# Minibinder design against thymidine kinase from Stutzerimonas stutzeri

This site on Stutzerimonas stutzeri thymidine kinase posed a mixed chemical problem. A binder had to cover exposed hydrophobic side chains while also accommodating arginines, aspartates and the polar backbone of a strand. Every structure and binding effect described here was computed, and none was measured.

Target sequence: MKLEIIRGPAMSGKTTKLQEILRNAGDKGASIMAGVWSPGSLARSVERIASGSLVTTITIDDCSASQLKMLEKVCKASRWPGVTIYAVEAA

Starting 69-residue minibinder: SKEEQEERREKLLLILNPILNIAIKQGFSKKELKKIAKDYQEALKKPPEDIVEQLVKLAEIAVKYVGNQ

Modelled complex:
Amino acid sequence: MKLEIIRGPAMSGKTTKLQEILRNAGDKGASIMAGVWSPGSLARSVERIASGSLVTTITIDDCSASQLKMLEKVCKASRWPGVTIYAVEAA
Amino acid sequence: SKEEQEERREKLLLILNPILNIAIKQGFSKKELKKIAKDYQEALKKPPEDIVEQLVKLAEIAVKYVGNQ
Repeated sequence: MKLEIIRGPAMSGKTTKLQEILRNAGDKGASIMAGVWSPGSLARSVERIASGSLVTTITIDDCSASQLKMLEKVCKASRWPGVTIYAVEAA
Repeated sequence: SKEEQEERREKLLLILNPILNIAIKQGFSKKELKKIAKDYQEALKKPPEDIVEQLVKLAEIAVKYVGNQ
């Protein structure tokens, strides 16, 4: 998986950009709300979506630093190269 | 067991992902999306003894927010 991290202050339009990415992906897009997952469970949820579906785009809003570190670790394995994760860093 | 309950919780949380996708496409605000997620987490903190009853509670939350458009 490929990871794209969107950084910036809270009023920089990060969530709007993420929602546009999800809309543009159409049926191939999936969204995850970071706040309901631990870093480990977030990574597992991302892997389940990537492995079992036609999804090419996963959006994750409001990621913590520890969640982003875990996502980076999982993405280094390069499984499912057609899947891109767009993660917004929480402000 | 404790391990079985945690596995059940994670699997049930996976149901939240498609609900949030639907809500986002319907134009829900970030505050409204957090409300849906909070209701799901509350339902999962106090699981009923019966898994069918728990699934009904999660379905009720889904209908409450993203029921028939």

In the starting model, the binder's first helix made most of the contacts. Its E10 formed a salt bridge with target R44, L13 and L14 lay against target W37, N21 hydrogen-bonded to the backbone of target S31, and I24 rested on target Q19 and L22. From the second helix, binder K30 paired with target D62 and Q41 met target V36, while residues from both helices covered target M33.

Each candidate carried one or two swaps in the binder and was compared with the parent sequence, meaning the best design up to that point.

## 1. L13F and K30R

Together, L13F and K30R were predicted to destabilize the complex. Binder L13 had packed against target W37, and K30 had formed a salt bridge with target D62. The candidate had no reliable modelled pose, so its new contacts were unknown. Both swaps kept the general chemistry while changing size and shape, and neither could be blamed individually.

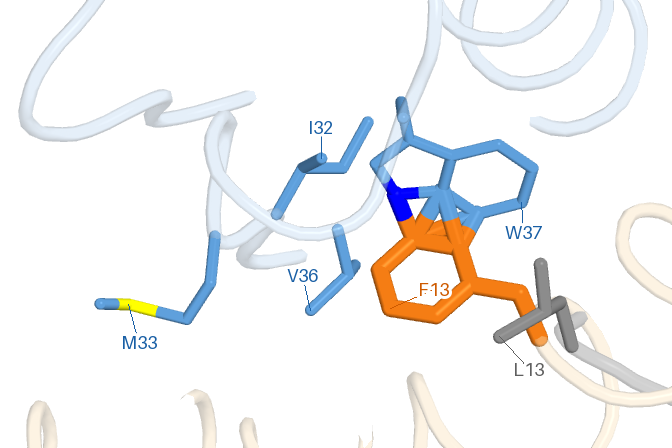
L13F is shown near target I32, M33, V36 and W37, with the old side chain in gray, the new one in orange and target residues in blue. These views use one predicted model apiece and draw its polar contacts as dashes; a bond that most other predictions lack is treated as absent in the text.

## 2. E10L

The single swap E10L was predicted to destabilize the complex. Leucine could not reproduce the salt bridge from binder E10 to target R44, and no dependable binding arrangement emerged. A plausible reading was that a short hydrocarbon side chain offered too little in exchange for that polar contact.

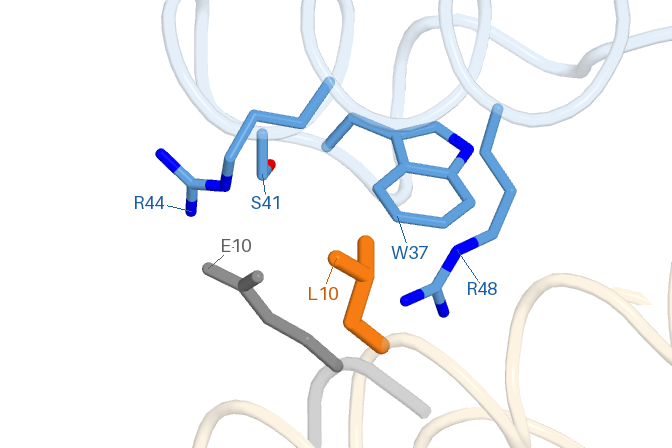
E10L is shown with target W37, S41, R44 and R48.

## 3. I24L and A37L

Combining I24L with A37L gave a predicted destabilization of the complex. In the parent sequence, binder I24 rested on target Q19 and L22, and binder A37 on target M33. The candidate could not be placed with confidence. Moving the branch point at 24 or adding bulk at 37 may have spoiled a close fit.

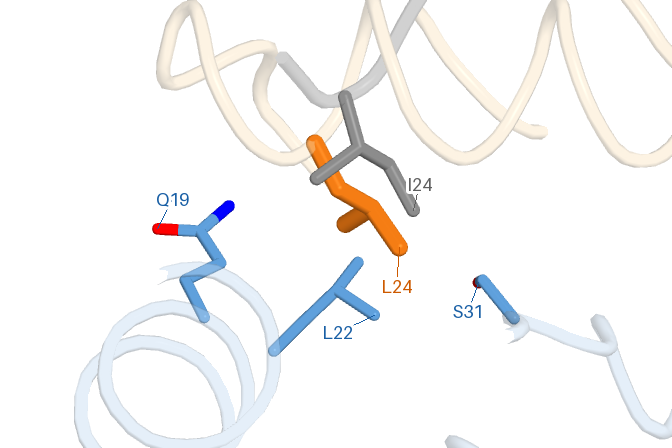
I24L is shown beside target Q19, L22 and S31.

## 4. E10Y and L33Q

The pair E10Y and L33Q was predicted to stabilize the complex. Binder Y10 gave up the glutamate's salt bridge, but packed against target W37 and R44 and hydrogen-bonded to the backbone of R44 and S45. Meanwhile, binder E7 took over the pairing with R44. Binder L33 had only grazed target M33, and Q33 made similarly light contact with M33 and Q19.

Tyrosine, offering both a broad ring and a hydroxyl, seemed the likelier contributor, although the swaps were not separated. Both entered the parent sequence.

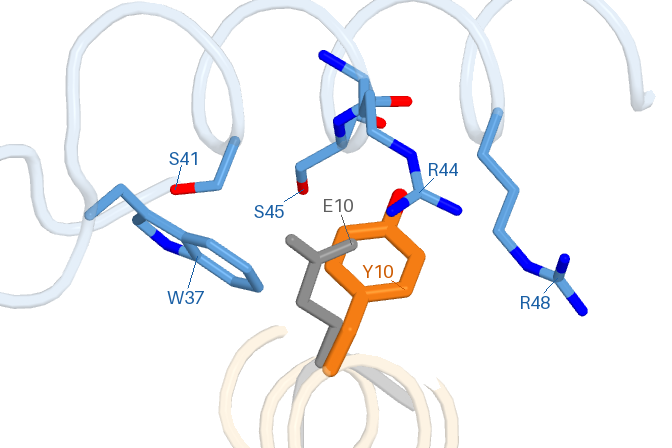
E10Y is shown among target W37, S41, R44, S45 and R48.

## 5. Y10L and Q41R

With Y10L and Q41R, the complex was predicted to be strongly destabilized. Leucine lacked the ring and hydroxyl available to binder Y10 at target W37, R44 and S45. Arginine introduced a charge where binder Q41 had touched the hydrophobic target V36. No trustworthy pose resulted, and either swap could have contributed, though leucine at 10 had already fared poorly alone.

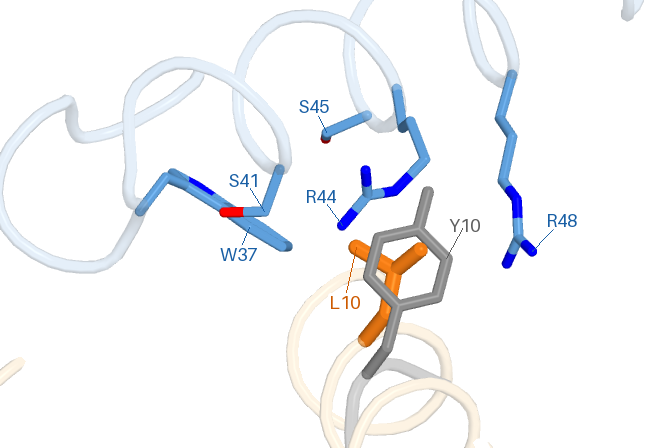
Y10L is shown with target W37, S41, R44, S45 and R48.

## 6. L14A

L14A was predicted to leave the stability of the complex about unchanged. Binder L14 had packed against target W37, S45 and R48, whereas alanine only brushed W37. Binder Y10 also lost its hydrogen bond to the backbone of target R44. That these losses cost so little suggested that leucine's packing was dispensable. The parent sequence kept L14.

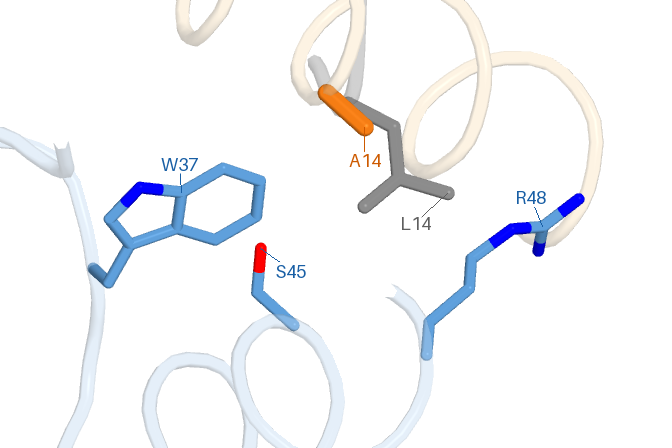
L14A is shown next to target W37, S45 and R48.

## 7. Y10D and Q41F

A large destabilization of the complex was predicted for Y10D with Q41F. Aspartate put a negative charge back near target R44, but it was much shorter than binder Y10 and had no ring to lay against target W37. Phenylalanine enlarged the binder's contact residue at target V36. With the binding geometry unresolved, lost packing and possible crowding could not be told apart.

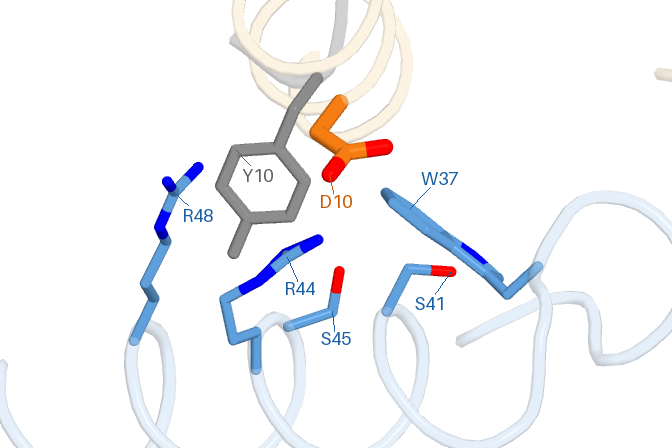
Y10D is shown with target W37, S41, R44, S45 and R48.

## 8. E60K

E60K, in the binder's third helix, was predicted to destabilize the complex. Binder E60 had no persistent contact with the target, and the lysine candidate yielded no convincing pose. The contacts did not explain this result, although reversing a charge could have affected the binder's fold or overall electrostatics.

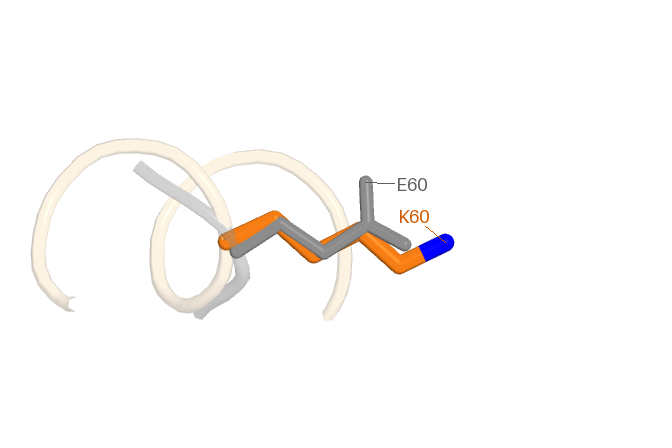
E60K is shown with the candidate laid onto the earlier design's pose, where no target residue is close enough to be drawn.

## 9. L14F

On its own, L14F was predicted to destabilize the complex severely. Binder L14 had fitted against target W37, S45 and R48, while the phenylalanine candidate found no well-defined position. Since alanine had been tolerated, the trouble probably came from fitting a wide, rigid ring into this space.

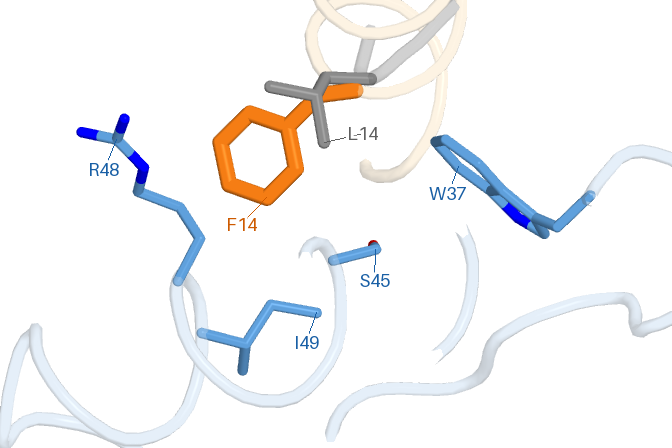
L14F is shown among target W37, S45, R48 and I49.

## 10. E7W

For E7W, the prediction was a greatly destabilized complex. Binder E7 had supplied the salt bridge to target R44 since tyrosine arrived at position 10. Tryptophan removed that charge and added considerable bulk, and the model became unreliable. The result was consistent with R44 favoring an acidic partner, though size may also have mattered.

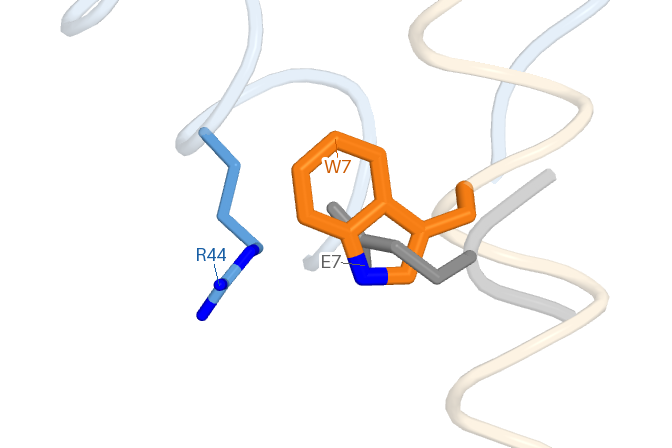
E7W is shown beside target R44.

## 11. L14F and N17T

L14F paired with N17T was predicted to destabilize the complex sharply. The ring again replaced binder L14 at target W37, S45 and R48, and the shorter threonine replaced binder N17, which had hydrogen-bonded to target S45. No credible pose was obtained. Because L14F alone had produced a large setback, this candidate revealed little about threonine at 17.

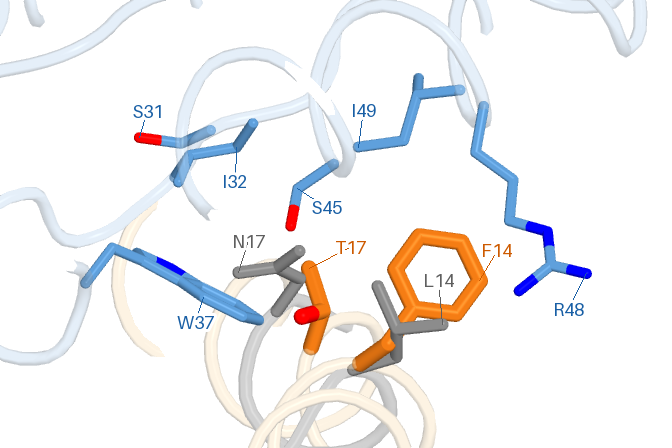
L14F and N17T are shown with target S31, I32, W37, S45, R48 and I49.

## 12. E7Q and L13F

The candidate bearing E7Q and L13F was predicted to form a much less stable complex. Glutamine kept roughly the size of binder E7 but lacked the charge for a salt bridge with target R44. Phenylalanine enlarged binder L13 where it met target W37. The new contacts could not be established, and as L13F never appeared alone, its share of the loss remained uncertain.

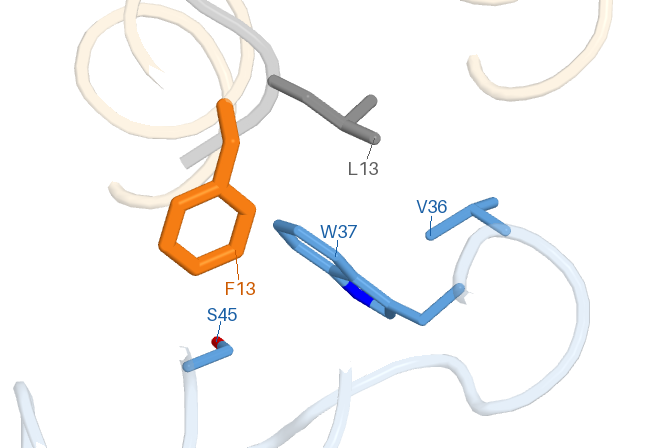
L13F is shown near target V36, W37 and S45, with the candidate laid onto the earlier design's pose.

## 13. N21D and K30H

Introducing N21D and K30H was predicted to destabilize the complex heavily. In this parent sequence, binder N21 only skimmed target L22, G29, A30 and S31, while binder K30 hydrogen-bonded to target T15 and formed salt bridges with D61 and D62.

The candidate's placement was uncertain. Histidine, shorter and usually neutral, seemed a poor substitute for lysine beside these aspartates, but a new negative charge near target L22 could also have been costly.

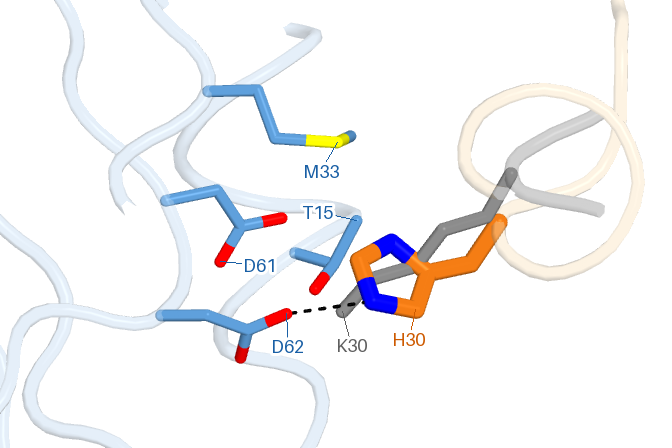
K30H is shown with target T15, M33, D61 and D62.

## 14. N21T

N21T alone was predicted to stabilize the complex greatly. Where asparagine had made only glancing contacts, binder T21 packed against target L22 and hydrogen-bonded to the backbone of target S31. Farther along the helix, binder I24 gained a backbone hydrogen bond with target R23, and binder K25 settled against L22.

Threonine carries a methyl and a hydroxyl close to its backbone, which probably suited a spot where a hydrophobic side chain adjoined a polar strand. The swap was carried into the parent sequence.

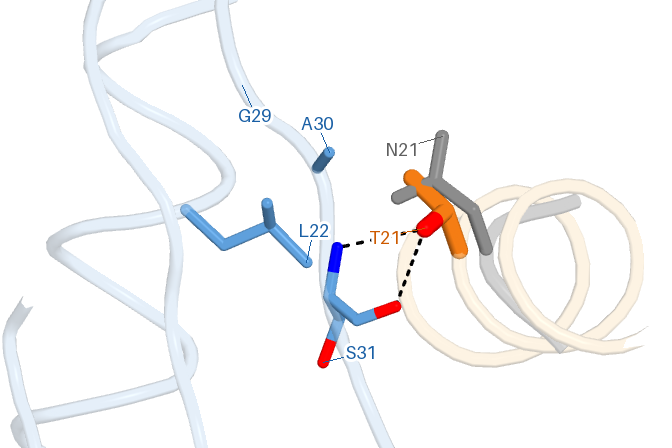
N21T is shown beside target L22, G29, A30 and S31.

## 15. Y10F and L13W

Y10F together with L13W led to a steep predicted destabilization of the complex. Binder Y10 had packed against target W37 and R44 and hydrogen-bonded to the R44 backbone. Phenylalanine kept the ring but dropped the hydroxyl, while tryptophan put far more bulk than binder L13 next to W37. Without a secure pose or either swap tested alone, the hydroxyl's importance stayed unproven.

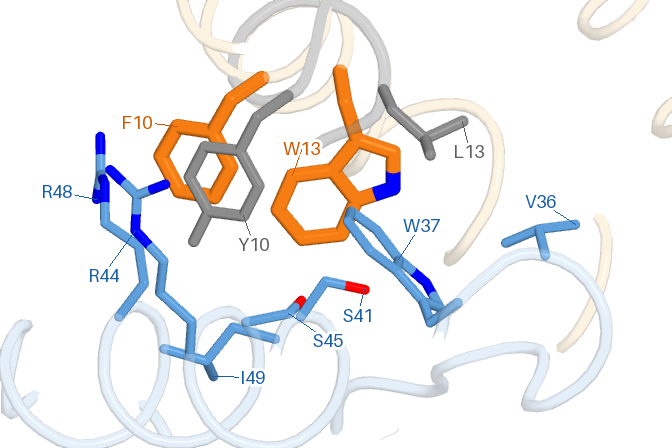
Y10F and L13W are shown with target V36, W37, S41, R44, S45, R48 and I49, with the candidate laid onto the earlier design's pose.

## 16. L14R and V66L

The swaps L14R and V66L were jointly predicted to stabilize the complex. Binder R14 kept leucine's packing against target W37 and R48 but lost that with S45, and binder Y10 gained contact with target S41. Position 66, in the binder's third helix, made no lasting target contact before or after.

Arginine's flexible chain may have fitted where phenylalanine's ring had not. However, it put a positive charge close to target R48, so the contacts did not fully explain the gain, and neither swap could take sole credit. Both joined the parent sequence.

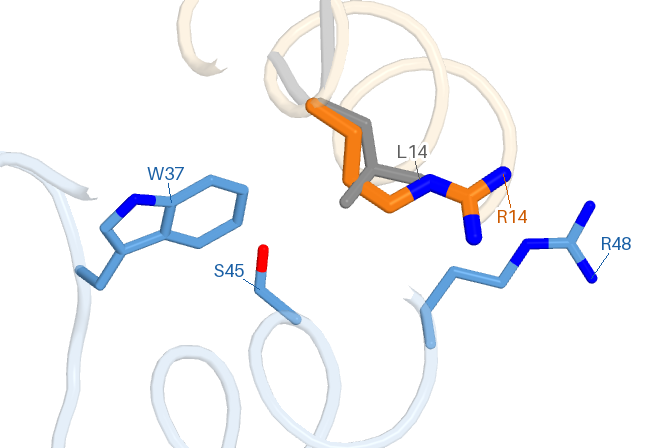
L14R is shown near target W37, S45 and R48.

## 17. R9K

R9K was predicted to destabilize the complex substantially. Binder R9, in the first helix, had no consistent contact with the target, and lysine preserved its charge, yet the candidate could not be positioned reliably. The contacts offered no explanation, and the parent sequence kept arginine.

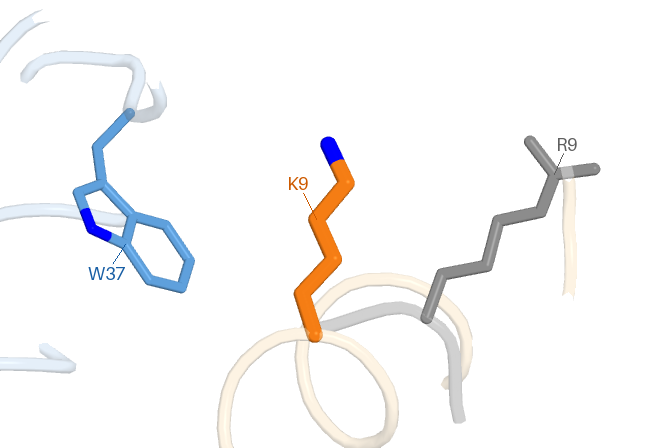
R9K is shown with target W37.

## The resulting design and what the target favored

The best design was candidate 16, carrying E10Y, L14R, T21 from the N21T swap, L33Q and V66L. It was predicted to form a far more stable complex than the starting design, with a confidently modelled interface.

Final sequence: SKEEQEERRYKLLRILNPILTIAIKQGFSKKEQKKIAKDYQEALKKPPEDIVEQLVKLAEIAVKYLGNQ

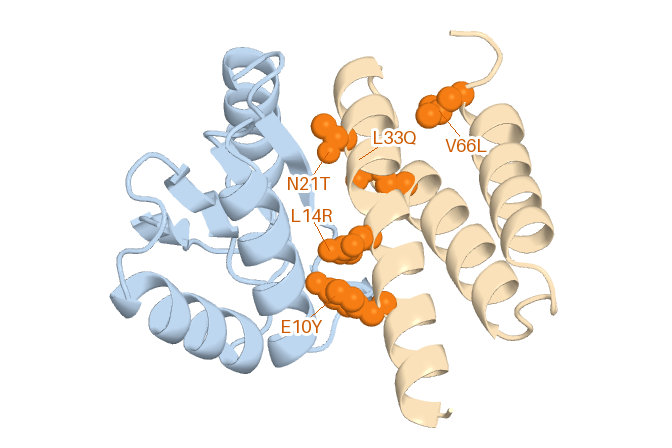
The whole final complex is shown with the target in pale blue, the binder in pale orange and the side chains that differ from the start as orange spheres.

The predictions favored a first helix that combined packing with hydrogen bonds to the target's backbone. The clearest evidence was for threonine at binder position 21, against target L22 and S31. At binder position 10, the favored residue was tyrosine, spanning target W37 and R44, with glutamate at 7 to pair with R44. Binder position 14 accepted alanine, leucine or, alongside V66L, arginine.

Support for the remaining contacts came from paired swaps or the final model alone. These favored keeping binder K30 by target D61 and D62, and N17 by target S45. They also favored moderate hydrophobic side chains at binder L13, L16, L20 and I24, facing target W37, V36, M33 and L22 respectively. Binder K25 added packing on target L22, while binder A37 and Q41 met target M33 and V36.

The predictions argued against phenylalanine at binder position 14, leucine at 10 and tryptophan at 7, and more tentatively against aromatic rings at 13. Even swaps without steady target contacts, R9K and E60K, were predicted to destabilize the complex, so positions outside the interface could not be assumed free to change.